# Fitting a nanobody to a HEPN domain protein

A valine sits on a helix of our target, a HEPN domain-containing protein from Bacillales, offering a greasy side chain for a binder to cover. Our binder is a 122-residue nanobody.

Target: MKYEAKDIYNTANSFLAASNALNQKLSETNDVGTYIAPIITNAAFSIELYLKCIYLIENKKPAPNIHQLDKLYKGLSDESKAVIEVIYNVLIIQSGTDMAMKEKVPETNLDLDSVLKGMSSAFINWRYSFEKRFTGFAGSGPLINALKSRIKILEPGWEH

Starting nanobody: QVQLQESGGGLVQAGGSLRLSCAASGRTFSILATGWFRQAPGKEREFVAAVIFGNGKTYNADSVKGRFTISRDNAKNTVSLQMNSLKPEDTAVYYCAAIVDSDDETYVFDYWGQGTQVTVSS

Every structure and outcome here comes from comparing computer predictions, with nothing measured. Numbering is sequential along each chain, not by an antibody scheme.

That valine is the target's Val86. The nanobody meets it with Ala50, Ile52 and Tyr59 from its CDR2 loop and Phe109 from CDR3, while Leu32 in CDR1 rests on target Val90 and Gln94. Each round makes swaps in the working design, meaning the best one so far.

Round 1. First come Y59D and F109R; relative to the starting design, predicted binding deteriorates sharply. Nanobody Tyr59 and Phe109 both cover target Val86, and the tyrosine also touches target Glu85 and hydrogen-bonds to Asn89. The variant has no reliable pose, plausibly because charges suit that greasy spot poorly and Glu85 repels the aspartate.

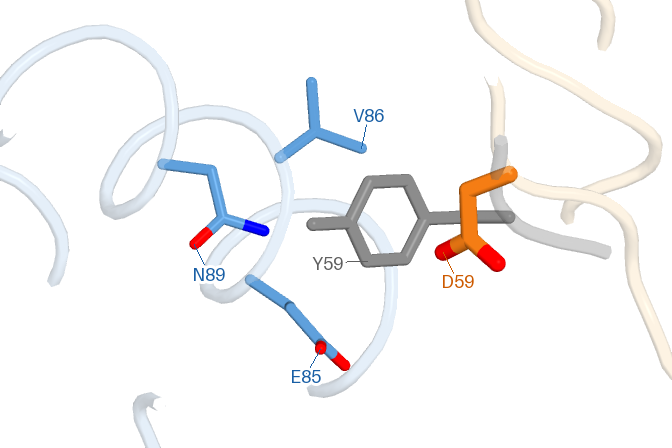
Y59D beside target Glu85, Val86 and Asn89, with the old side chain gray, the new one orange and target residues blue. Dashes in these pictures mark polar contacts in a single prediction; a bond that most other predictions lack is treated as absent in the text.

Round 2. Consider A33E with N55D, which the model expects to worsen binding greatly. The nanobody's Ala33 in CDR1 grazes target Val86 and Val90, and its Asn55 in CDR2 leans on target Ile93. The variant cannot be placed with confidence, but acids seem poor partners for these nonpolar neighbors.

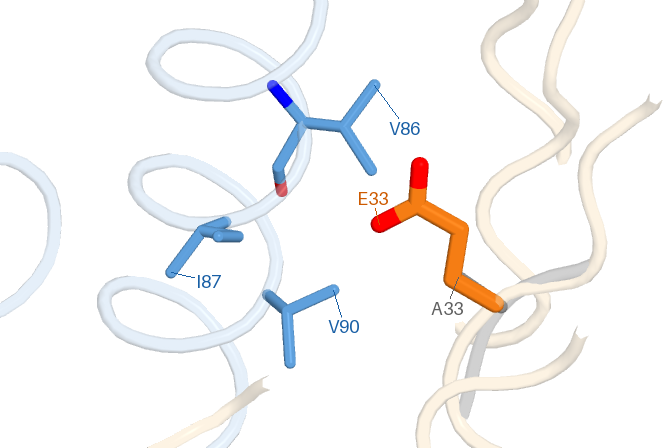
A33E, laid onto the earlier design's pose, near target Val86, Ile87 and Val90.

Round 3. After I52G and Y107N, the nanobody is predicted to hold on more loosely than the working design. Glycine gives up most of the isoleucine's contact with target Val86, Asn89 and Val90. In CDR3, Asn107 trades packing against target Leu91 for hydrogen bonds to Asn145 and Ser149. The new contacts apparently cannot repay the lost hydrophobic cover.

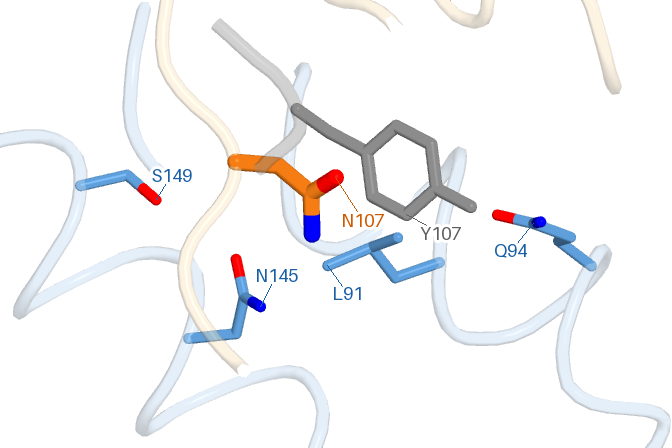
Y107N with target Leu91, Gln94, Asn145 and Ser149.

Round 4. Per the model, N55Y with D101E probably leaves affinity about where it is. The tyrosine rests on target Ile93 as the asparagine does, and either acid in CDR3 only brushes target Gln94. A salt bridge appears between nanobody Lys57 and target Glu85 without evident benefit. The starting nanobody remains the working design.

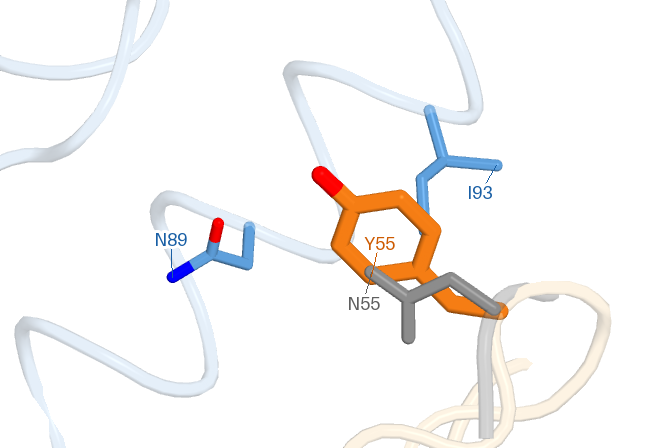
N55Y beside target Asn89 and Ile93.

Round 5. So here's the deal with Y107L and V108T: the variant is predicted to bind better. Nanobody Leu107 stays against target Leu91 and adds a backbone hydrogen bond to Ser149. The threonine also touches Ser149, while exchanging target Ile153 for Lys152. CDR3 may now sit more snugly, though either swap could be responsible. Both carry forward.

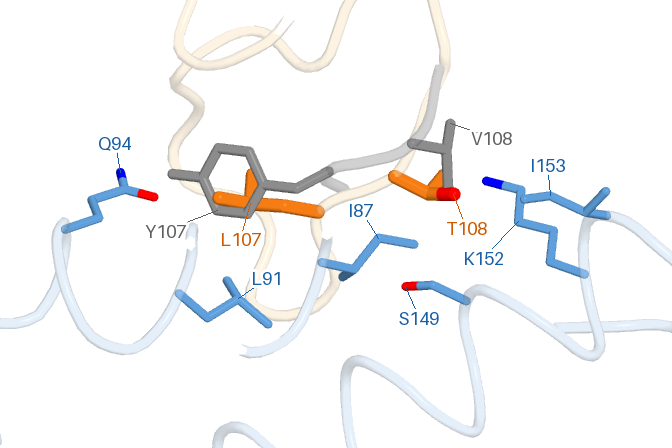
Y107L and V108T among target Leu91, Ser149, Lys152 and Ile153.

Round 6. With A50P and L107F, the modelled grip is far looser than before. No convincing pose remains to replace the alanine's contact with target Val86 or the leucine's with Leu91 and Ser149. Since nanobody position 107 accommodates tyrosine at the start, the likelier culprit is proline, which can distort a beta strand.

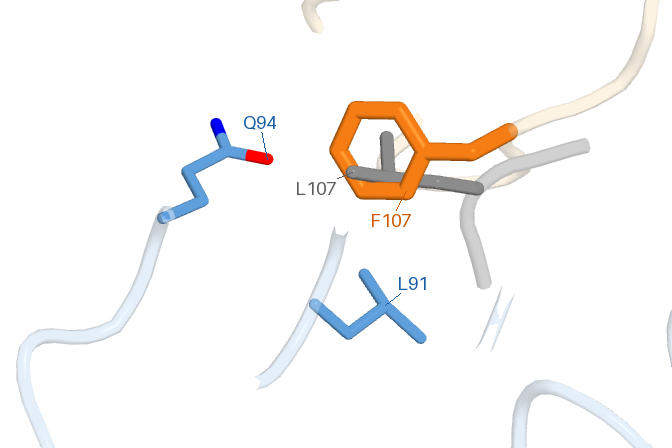
L107F near target Leu91 and Gln94.

Round 7. Next come I52L and T106I; relative to the working design, predicted binding improves. Nanobody Leu52 keeps target Asn89 and Val90 but releases Val86, which nanobody Phe109 picks up. Where the threonine only skims target Asn145 and Ser149, the isoleucine settles against Lys148 and Ser149, perhaps burying more surface. Both swaps join the working design.

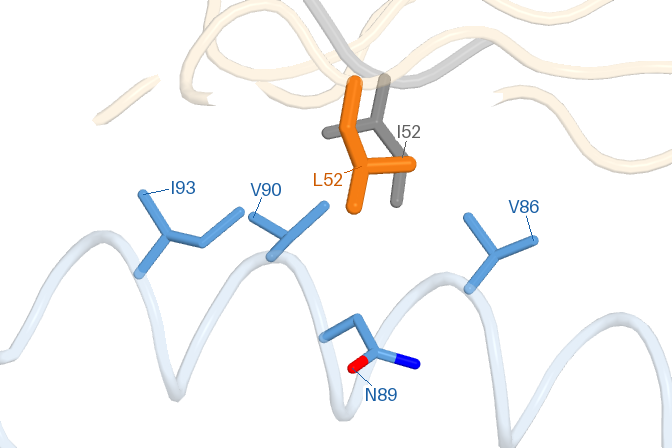
I52L with target Val86, Asn89, Val90 and Ile93.

Round 8. Consider L32Q with L52K, which is expected to weaken binding severely. Glutamine retains little of nanobody Leu32's hold on target Val90 and Gln94. The lysine reaches target Ile93 and bonds to Asn89's backbone, but nanobody Tyr59 loses its own bond to that asparagine. Surrounding Val90 with polar groups is probably costly.

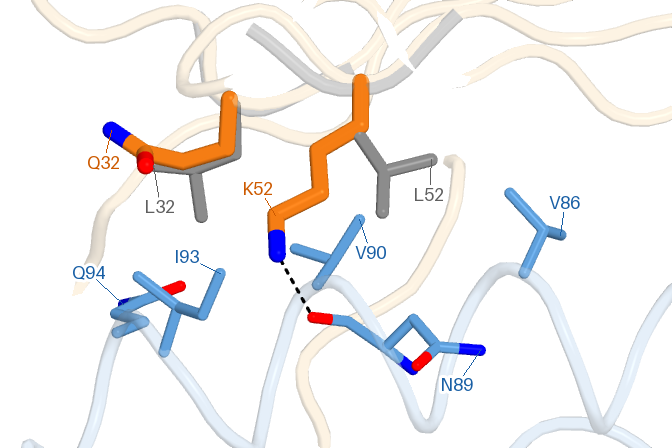
L52K and L32Q around target Asn89, Val90, Ile93 and Gln94.

Round 9. After Y59K and E105Q, the nanobody is predicted to hold on more tightly. Its Lys59 exchanges the tyrosine's hydrogen bond to target Asn89 for a salt bridge with Glu85, still covering Val86 and now reaching Ala82. In CDR3, the glutamate hardly meets target Asn145, whereas glutamine hydrogen-bonds to it and touches Leu91. Better charge matching may contribute, and both swaps are kept.

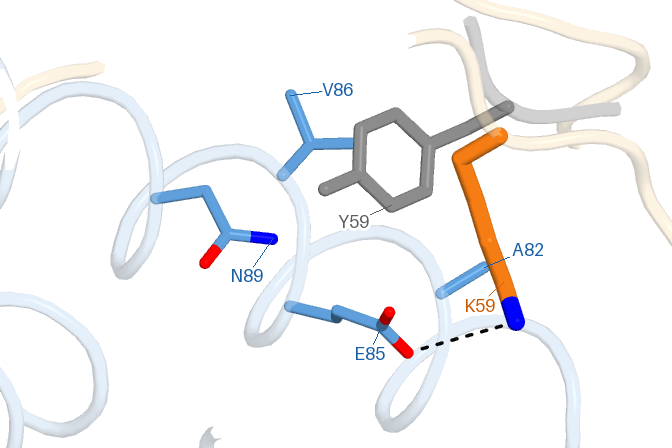
Y59K beside target Ala82, Glu85, Val86 and Asn89.

Round 10. Per the model, L52Y with I106G probably lowers affinity a great deal. The tyrosine keeps the leucine's partners, adding target Val86 and a hydrogen bond to Asn89. Glycine, however, abandons the isoleucine's seat on target Asn145, Lys148, Ser149 and Lys152 and may loosen CDR3, making it the stronger suspect.

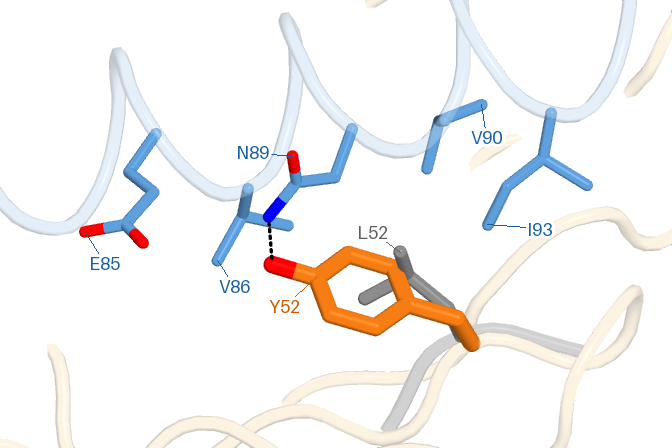
L52Y among target Val86, Asn89, Val90 and Ile93.

Round 11. Here's the deal with A33D and G54Y: predicted binding is much worse. Faint contacts become firmer, with the aspartate against target Val90 and the tyrosine against Ile93, while nanobody Leu107 slips off Val90. As in round 2, burying an acid at nanobody position 33 may be expensive, though neither round tests it alone.

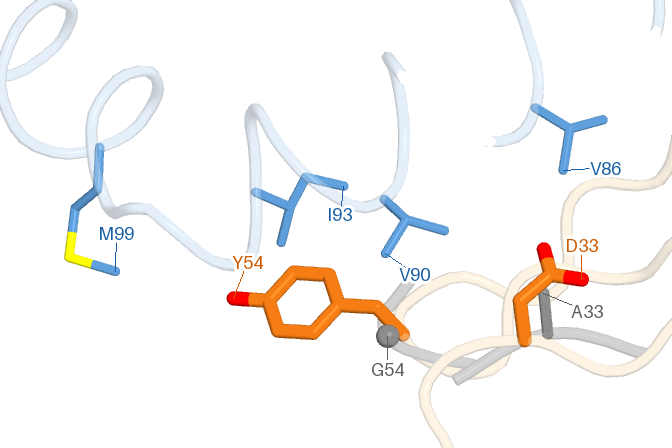
A33D and G54Y near target Val86, Val90 and Ile93.

Round 12. The I106M and T108A variant's computed grip is about as tight as before. Methionine keeps target Lys148 and Lys152 but drops Asn145 and Ser149, while alanine keeps target Ile153 and drops Lys152. New contacts from nanobody Phe37 and Phe109 to target Val83 may compensate. Neither swap is kept.

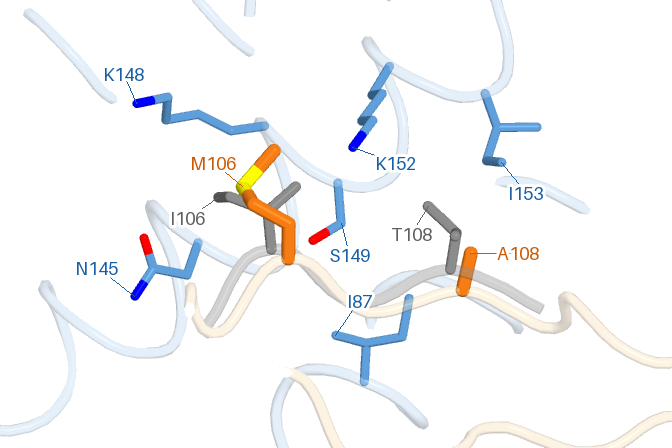
I106M and T108A with target Asn145, Lys148, Ser149, Lys152 and Ile153.

Round 13. Now come G54R and I106N; relative to the working design, predicted binding deteriorates. Arginine lies against target Ile93, which glycine scarcely reaches. Asparagine loses the isoleucine's contact with target Lys148 and Lys152 and only grazes Asn145 and Ser149. That fits a preference for a sizable nonpolar residue at nanobody position 106.

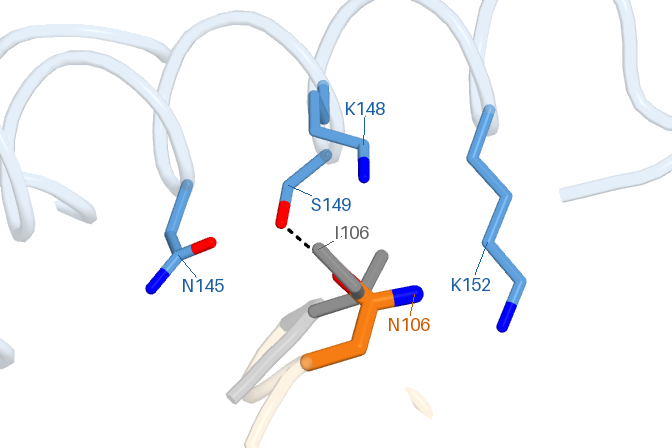
I106N beside target Asn145, Lys148, Ser149 and Lys152.

Round 14. Consider I99V with T108R, which the model expects to worsen binding. In CDR3, valine meets target Ile87 more closely than the isoleucine does. Arginine keeps the threonine's partners, target Lys152 and Ile153, but brings a positive charge near that lysine. Repulsion is a reasonable explanation.

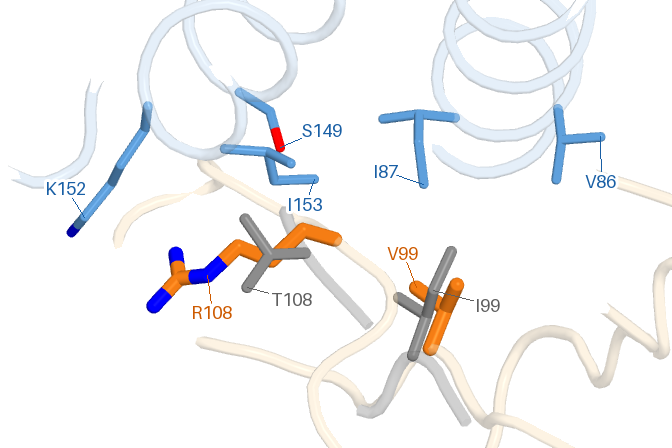
T108R and I99V among target Val86, Ile87, Lys152 and Ile153.

Round 15. After T34I and Q105P, the nanobody is predicted to hold on about as tightly as before. Its position 34 makes no lasting target contact either way. Proline rests on target Asn145 without the glutamine's hydrogen bond or its contact with Leu91, suggesting those are dispensable. The working design stands.

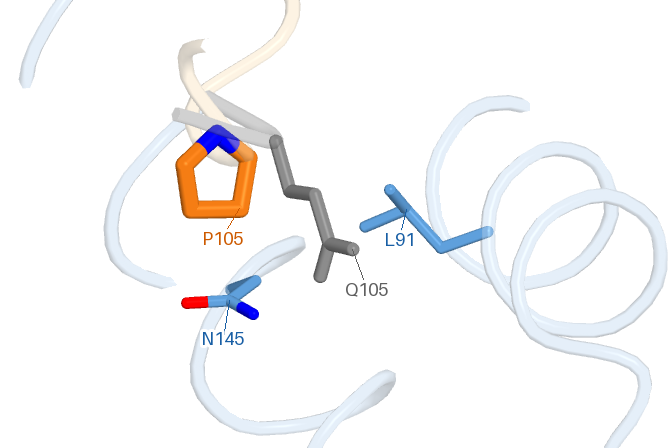
Q105P near target Leu91 and Asn145.

The best design overall comes from round 9 and carries I52L, Y59K, E105Q, T106I, Y107L and V108T. Its interface is confidently modelled, and its predicted binding is far better than the starting nanobody's.

Final nanobody: QVQLQESGGGLVQAGGSLRLSCAASGRTFSILATGWFRQAPGKEREFVAAVLFGNGKTKNADSVKGRFTISRDNAKNTVSLQMNSLKPEDTAVYYCAAIVDSDDQILTFDYWGQGTQVTVSS

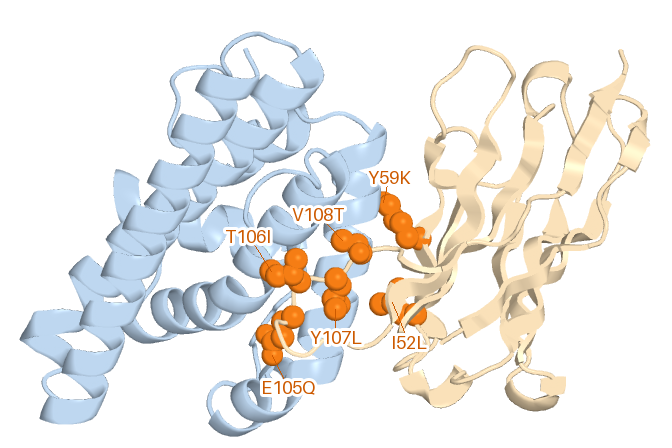
The whole final complex, with the target pale blue, the nanobody pale orange and side chains that differ from the start as orange spheres.

So what does this target want? The swaps come in pairs, so preferences at single positions are inferences. The predictions favor hydrophobic cover over target Val86, Ile87, Val90, Leu91 and Ile93, supplied by nanobody Phe47, Ala50 and leucines at 32, 52 and 107. They also favor isoleucine or methionine at nanobody position 106, against target Lys148 and Lys152, and a lysine at 59, facing target Glu85. There is more latitude at nanobody positions 105 (glutamine or proline) and 108 (threonine or alanine).

On the nanobody side, the predictions argue against acids at 33 or 59, polar replacements for the leucines around target Val90, proline at 50, glycine at 52 or 106, and a positive charge at 108 beside target Lys152.